Changing a nanobody against a DUF4176 protein

Our target is a DUF4176 domain-containing protein from Fictibacillus: MTEKFPLPIGTVVTLEGSDRPVMIYGRMPIAGDEVLFDYIGCSYPTGHSNSNNNIYFQHCKIQSILHKGYISEEEEDLSIKLEVERERLREDEETSEEGV

Our binder starts as this nanobody: QVQLVESGGGVVQTGDSLMLSCTVSGHTFSDYALGWFRQTPRKQREFVAAIQNITGFIIYGNSVKGRFTVSRDNAKNMVYLRMNSLKPEDTAVYFCAVLKPGIIVPESPPFVDYWGQGTQVTVSS

The predicted pose of the binder on its target:
């Protein structure tokens, strides 16, 4: 996929292995035992009804983009901040792992 | 307390079909995502399929997509795995699993809350 993280909320994607599209409604969620993901979404067109219907996934799992969400000036500004924060957290994980 | 009991394993021939069943008991069934994993000797458990409860959202592992179908029957507290076009590579112990709330699209099994005992599937060439 050629699009860079982050995609705007409201974007509808297909995921590797899924049976239906997913709409992104959040970025950089924390799930389960404090695991950071790139996105939180819901099945399309069913939508979100409660936390048990959340779908957490990384940007690399996106197969295709069916519809790109609305991009305001505020989203452009937020997108930059999210990209910077994601890179910072990935660098911190690499430093903490000791396995390198 | 949550318990998972798999059944339907056995020995079949290449190209055959087989259906696995899993009975889930406990008070948390209705809100949890359910899945199937499999394991061969010397390998970590491999994700096979998962299905969300209310929405019916399904995700498959790449090696089984198009051949396997997961489904659930909430009235009977059961989840199923229909395996078509079986290959020798599908030989494994298959585990039913209760996943953490929500579906996580991960490479790792640590998002599983409860495991079943497993059922052996052997596919002869």
């Amino acid at each position: 996929m050629t699009e860079k993280f982050p995609l705007p909320i409201g974007t509808v994607v297909t995921l590797e292995g899924s049976d239906r599209p997913v709409m992104i409604y959040g970025r950089m969620p924390i799930a389960g035992d404090e695991v950071l993901f790139d996105y939180i979404g819901c099945s399309y067109p069913t939508g979100h009804s409660n936390s048990n219907n959340n779908i957490y996934f990384q940007h690399c799992k996106i197969q295709s983009i069916l519809h790109k969400g609305y991009i305001s000036e505020e989203e452009e500004d937020l997108s930059i901040k999210l990209e910077v924060e994601r890179e910072r957290l990935r660098e911190d994980e690499e430093t903490s792992e000791e396995g390198v | 307390q949550v318990q998972l009991v798999e059944s339907g394993g056995g020995v079949v021939q290449t190209g055959d079909s087989l259906m696995l069943s899993c009975t889930v008991s406990g008070h948390t069934f209705s809100d949890y995502a359910l899945g199937w994993f499999r394991q061969t000797p010397r390998k970590q458990r491999e994700f096979v399929a998962a299905i969300q409860n209310i929405t019916g959202f399904i995700i498959y592992g790449n090696s089984v997509k198009g051949r396997f179908t997961v489904s659930r029957d909430n009235a009977k507290n059961m989840v199923y795995l229909r395996m078509n076009s079986l290959k020798p590579e599908d030989t494994a112990v298959y585990f039913c699993a209760v996943l953490k709330p929500g579906i996580i699209v991960p490479e790792s099994p640590p998002f599983v809350d409860y495991w079943g005992q497993g059922t052996q599937v052997t596919v002869s060439s």

The site has two parts. The binder's CDR2 loop and nearby framework meet target residues Gly17 to Arg20 and Asn53, while CDR3 runs along target Tyr56 and reaches Val35, Phe37 and Lys61. Numbering is sequential along each chain, rather than by an antibody scheme. Nothing here is measured: every structure and outcome comes from computational prediction.

We begin by changing binder phenylalanine 111 to glycine, and predicted binding is weaker. This CDR3 ring rests against target Val35 and Phe37, and without it the binder cannot be placed reliably. Glycine presumably leaves that hydrophobic patch uncovered.

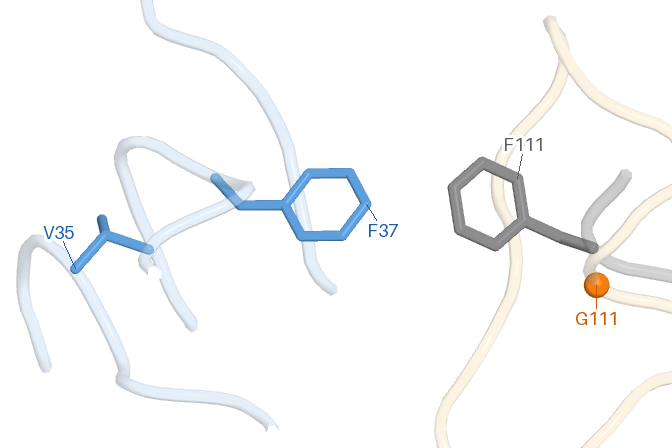
Phenylalanine 111 to glycine beside target Val35 and Phe37, with the old residue gray, the new orange and the target blue. Here and below, any dashes link polar atoms that lie close in one sampled model; the discussion ignores those that don't recur across predictions.

The next trial pairs isoleucine 59 to threonine with glycine 102 to tyrosine. Predicted affinity falls sharply. In CDR2, Ile59 lies against target Gly17 and Ser18; in CDR3, Gly102 grazes target Ser51, Asn52 and Asn54. The variant has no dependable pose, and we cannot separate the two effects.

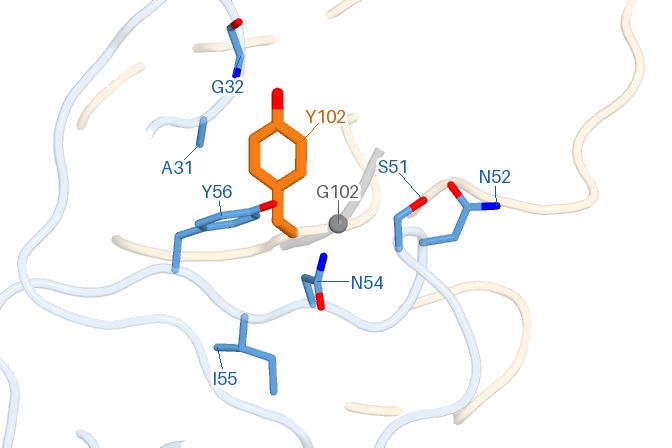
Glycine 102 to tyrosine, overlaid on the earlier pose near target Ser51, Asn52, Asn54 and Tyr56.

Now take glycine 56 to aspartate with phenylalanine 57 to valine, both in CDR2. The pair is predicted to be very damaging. Binder Gly56 hydrogen-bonds through its backbone to target Arg20, and binder Phe57 nestles among target Ser18, Arg20, Val22, Ser43 and Ile55. No convincing complex emerges, perhaps because valine underfills that space, although either change could contribute.

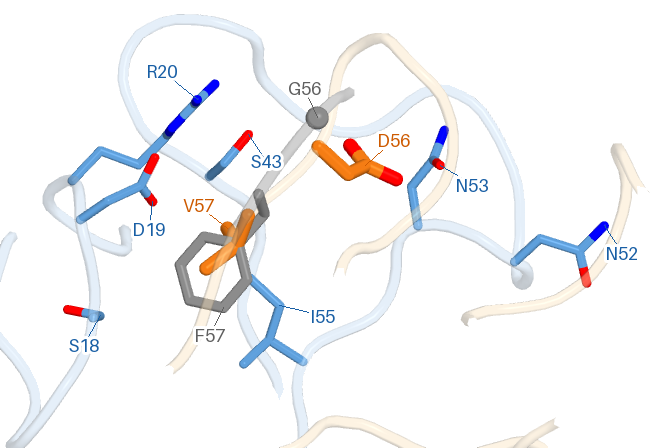
Glycine 56 to aspartate and phenylalanine 57 to valine, overlaid on the earlier pose near target Arg20 and Ile55.

With isoleucine 54 to aspartate, predicted affinity rises. This CDR2 isoleucine only brushes target Asn50 and Asn53, and aspartate brushes just Asn50. Elsewhere, binder Pro101 settles against target Asn52, while binder Glu107 loses its salt bridge to target Lys61. A polar residue may suit this lightly engaged position, though the contacts offer no clear explanation. We carry Asp54 forward.

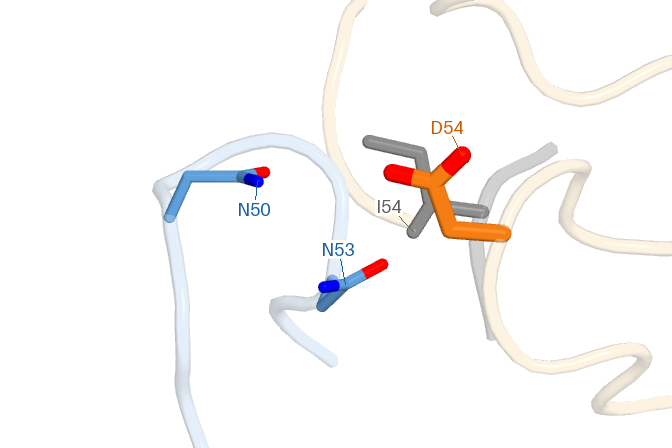
Isoleucine 54 to aspartate, with target Asn50 and Asn53.

Changing glycine 56 to asparagine is predicted to be harmless, but no advance. The bond to target Arg20 survives, plausibly because it needs only the binder's backbone, and binder Glu107 regains its salt bridge. Glycine stays.

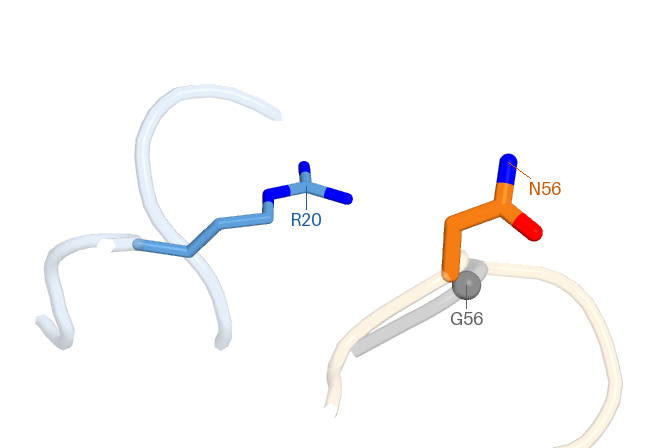
Glycine 56 to asparagine, beside target Arg20.

Glycine 102 to arginine is computed to be strongly unfavorable. Where glycine skims target Ser51, Asn52 and Asn54, a long, charged side chain may find no room, and the binder's placement becomes uncertain.

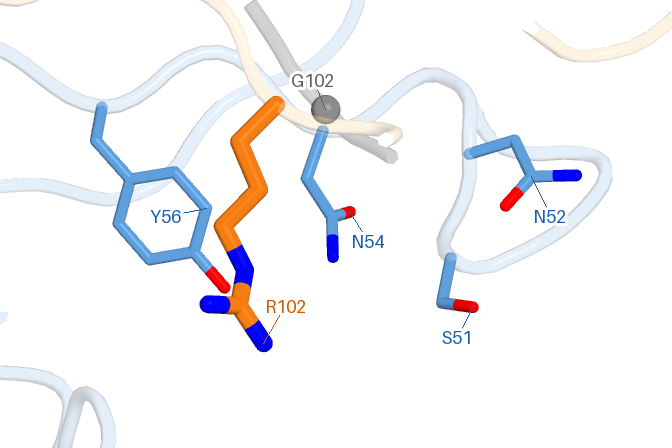
Glycine 102 to arginine, among target Ser51, Asn52, Asn54 and Tyr56.

What about glycine 102 to isoleucine? Predicted binding is weaker. Yet the new residue forms backbone hydrogen bonds with target Asn54 and Tyr56, and binder Pro106 meets target Lys61. These gains do not explain the loss; perhaps the loop needs glycine's small size or flexibility.

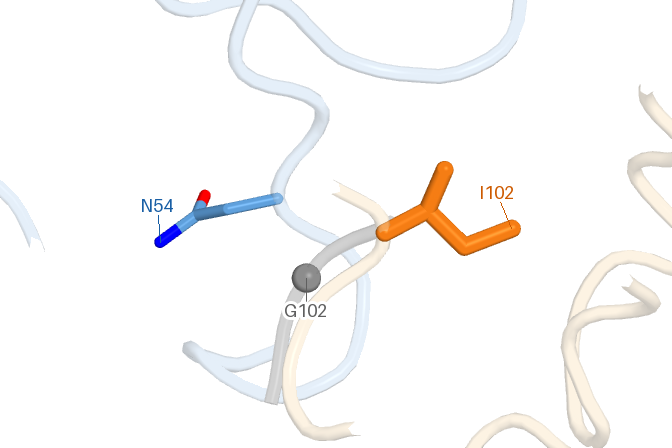
Glycine 102 to isoleucine near target Asn54, with the old binder overlaid on the new pose.

Next comes phenylalanine 57 to glycine, and predicted affinity falls steeply. The ring that bridges target Arg20, Val22 and Ile55 is gone, and no trustworthy pose remains. This single change suggests that the ring is a hydrophobic anchor.

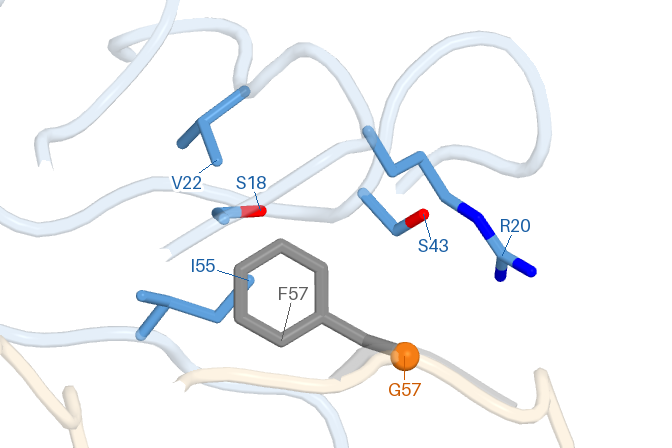
Phenylalanine 57 to glycine, overlaid on the earlier pose near target Arg20, Val22 and Ile55.

Phenylalanine 57 to isoleucine, together with isoleucine 103 to glutamate, is predicted to be very harmful. Ile103 in CDR3 pairs its backbone with target Asn54 and Tyr56, and the variant finds no secure position. Isoleucine may be a poor substitute for a flat ring, or the new charge may disturb that pairing.

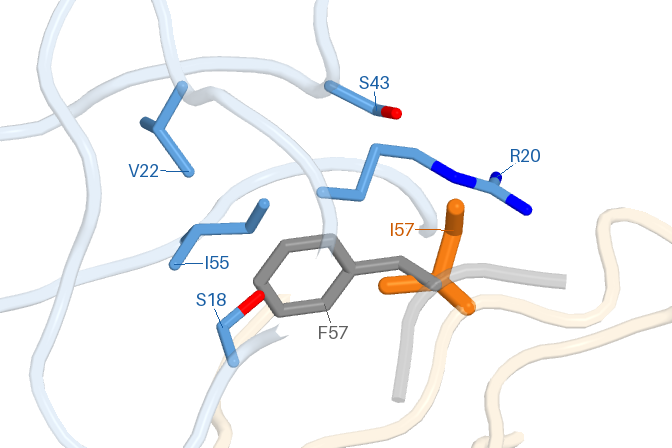
Phenylalanine 57 to isoleucine, overlaid on the earlier pose near target Arg20, Val22 and Ile55.

Moving to CDR1, aspartate 31 to asparagine leaves predicted binding about the same. The neutral amide sits more snugly against target Asn52, but the closer contact brings no benefit, and the change is not kept.

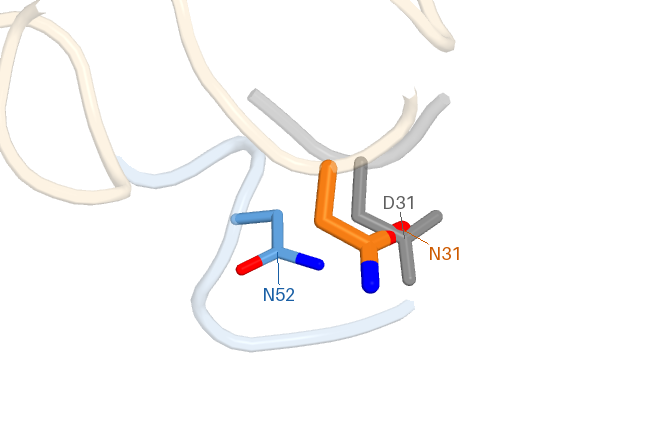
Aspartate 31 to asparagine, beside target Asn52.

With aspartate 31 to valine, predicted binding is stronger. The faint contact with target Asn52 disappears, but the neighboring binder Tyr32 now leans on that residue. Since removing the charge with asparagine does little, valine may act indirectly, by repositioning the loop. Val31 joins Asp54 in the best design so far.

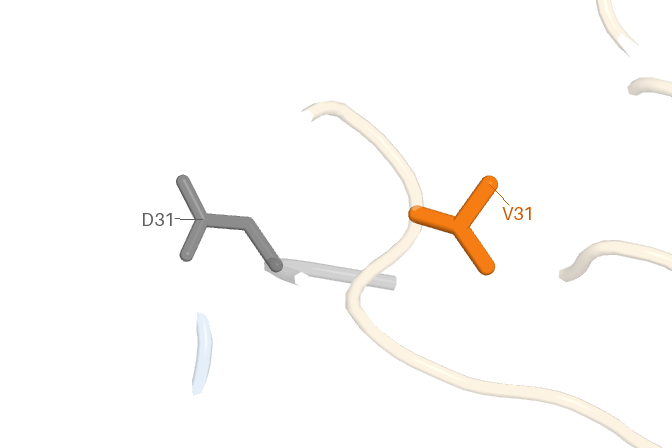
Aspartate 31 to valine, with the old binder overlaid on the new pose.

Back in CDR2, glutamine 52 to isoleucine is computed to be highly unfavorable. Glutamine hydrogen-bonds to the target backbone at Asn52, Asn53 and Asn54, which a hydrocarbon side chain cannot do. Isoleucine touches target Ile55 instead, and new contacts from binder Tyr32 and Ile103 apparently fail to compensate.

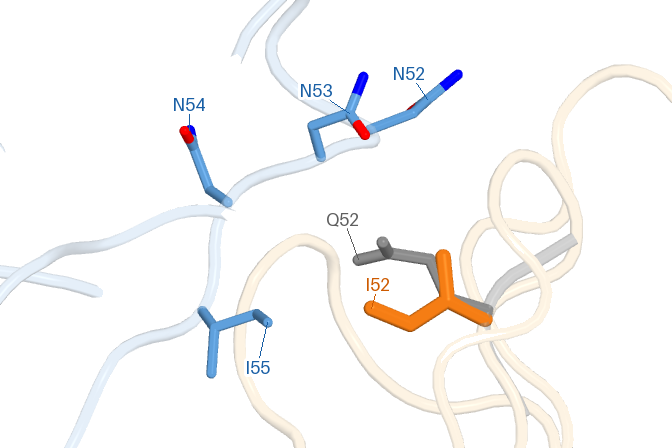
Glutamine 52 to isoleucine, with target Asn52 through Ile55.

We now combine tyrosine 32 to histidine with isoleucine 58 to aspartate, and the pair is predicted to be advantageous. Histidine keeps the contact with target Asn52 and adds a hydrogen bond. In CDR2, position 58 trades its contacts with target Asp19 for a backbone hydrogen bond to Ser18 and a salt bridge with Arg20, while binder Lys65 pairs with target Asp19. Binder Thr55 loses its bond to target Arg20, and binder Phe57 leaves target Ser43. Better charge matching is a plausible reason, but neither change is tested alone. Both go forward.

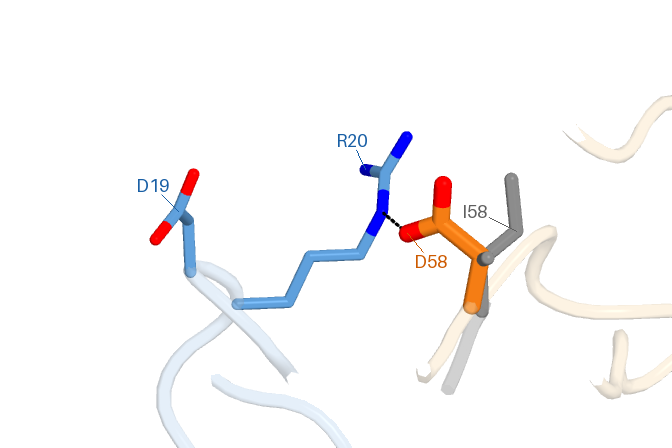
Isoleucine 58 to aspartate, with target Asp19 and Arg20.

Threonine 55 to isoleucine with isoleucine 59 to threonine makes predicted binding much weaker. Position 55 lets go of target Asn53, and the smaller, polar Thr59 scarcely reaches target Gly17 and Ser18. Some CDR1 and CDR3 packing goes too. Thr59 has now appeared in two unfavorable pairs, which is suggestive but does not isolate it.

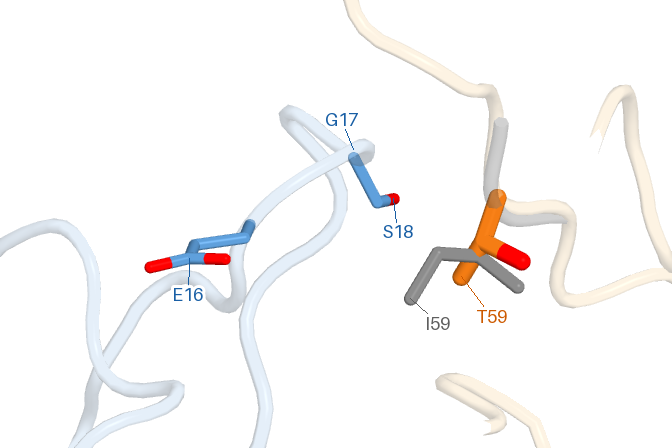
Isoleucine 59 to threonine, beside target Glu16, Gly17 and Ser18.

For phenylalanine 111 to valine, predicted affinity falls a long way. Valine seems too short to reach target Val35 and Phe37, and binder Ile103 also loses hold of Phe37. New hydrogen bonds to target Asn52 and Asn53 do not appear to make up the difference.

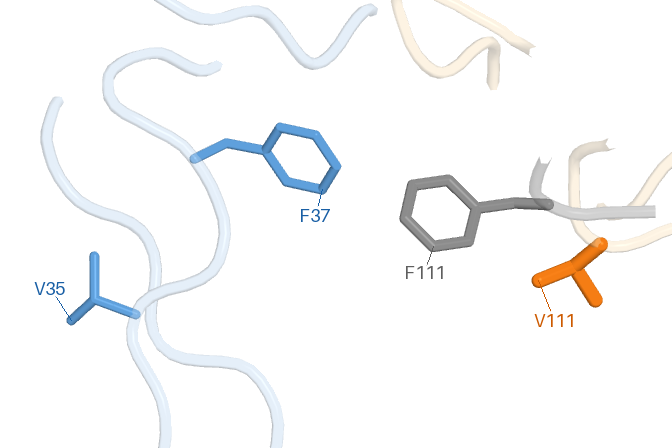
Phenylalanine 111 to valine, with target Val35 and Phe37.

Proline 101 to serine, in CDR3, is predicted to be harmful. Both residues only graze the target, but backbone pairing with target Tyr56 shifts from binder Gly102 to Ile103, and some packing against target Val35 and Phe37 is lost. Proline's rigid ring may hold the loop in register.

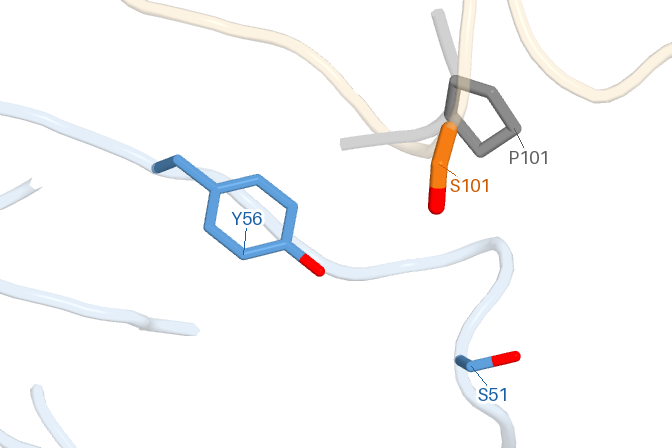
Proline 101 to serine, near target Ser51 and Tyr56.

Phenylalanine 111 to methionine is predicted to be tolerated, roughly matching the best design so far. Methionine still covers target Val35 and Phe37, and binder Lys100 gains a salt bridge to target Asp33. Set beside glycine and valine, this suggests that hydrophobic reach matters more than aromaticity. Phenylalanine stays.

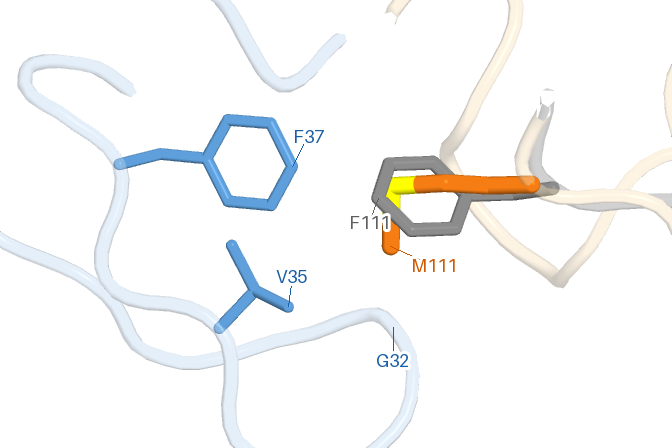
Phenylalanine 111 to methionine, with target Gly32, Val35 and Phe37.

Combining glutamate 107 to aspartate with phenylalanine 111 to valine is predicted to be severely damaging. Position 107 in CDR3 leaves target Phe37 for a salt bridge with Lys61, while Val111 again makes no lasting contact. Valine alone produces a large predicted loss, and the added charge pair does not rescue it.

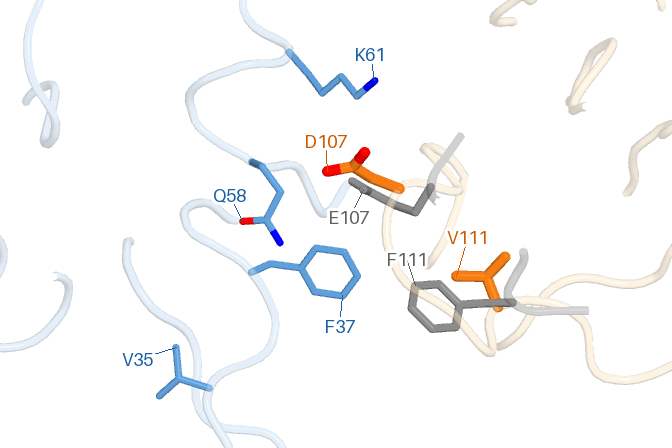
Glutamate 107 to aspartate and phenylalanine 111 to valine, with target Val35, Phe37 and Lys61.

With glycine 56 to aspartate alone, predicted affinity is essentially unchanged, so glycine remains. The backbone bond to target Arg20 holds, although binder Asp58 no longer rests against that arginine. This points toward valine 57 as the problem in the earlier pair, though the surrounding design has since changed.

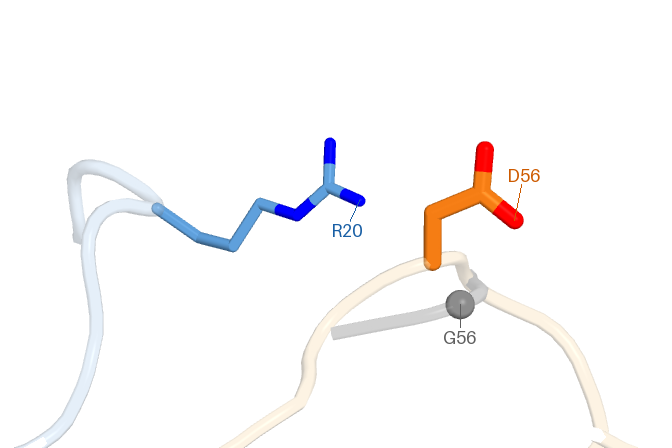
Glycine 56 to aspartate, beside target Arg20.

The best design overall carries Val31, His32, Asp54 and Asp58, and its predicted binding is far stronger than at the start, with a confidently modelled interface: QVQLVESGGGVVQTGDSLMLSCTVSGHTFSVHALGWFRQTPRKQREFVAAIQNDTGFDIYGNSVKGRFTVSRDNAKNMVYLRMNSLKPEDTAVYFCAVLKPGIIVPESPPFVDYWGQGTQVTVSS

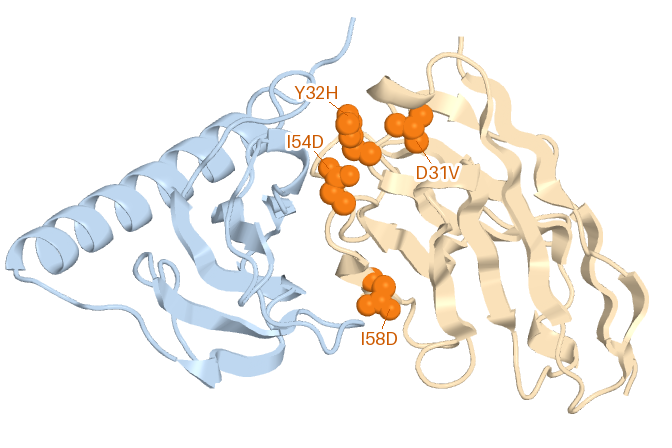
The final complex, with the target pale blue, the binder pale orange and the changed side chains as orange spheres.

So what does this target want? The predictions favor two hydrophobic anchors on the binder: phenylalanine at 57, against target Val22 and Ile55, and phenylalanine or methionine at 111, over target Val35 and Phe37. They favor hydrogen-bonding side chains, Gln52 and probably His32, facing the target's run of asparagines, and complementary charges, with binder Asp58 and Lys65 opposite target Arg20 and Asp19. In CDR3 they prefer Pro101 and Gly102, with the backbone paired to target Tyr56. At the margins, binder Val31 and Asp54 are predicted to help despite little direct contact, and position 56 accepts asparagine or aspartate.

The predictions argue against small residues at either anchor, bulk at 102 and a hydrophobic replacement for Gln52. Less certainly, since the evidence comes only from paired changes, they favor leaving binder Thr55, Ile59 and Ile103 as they are.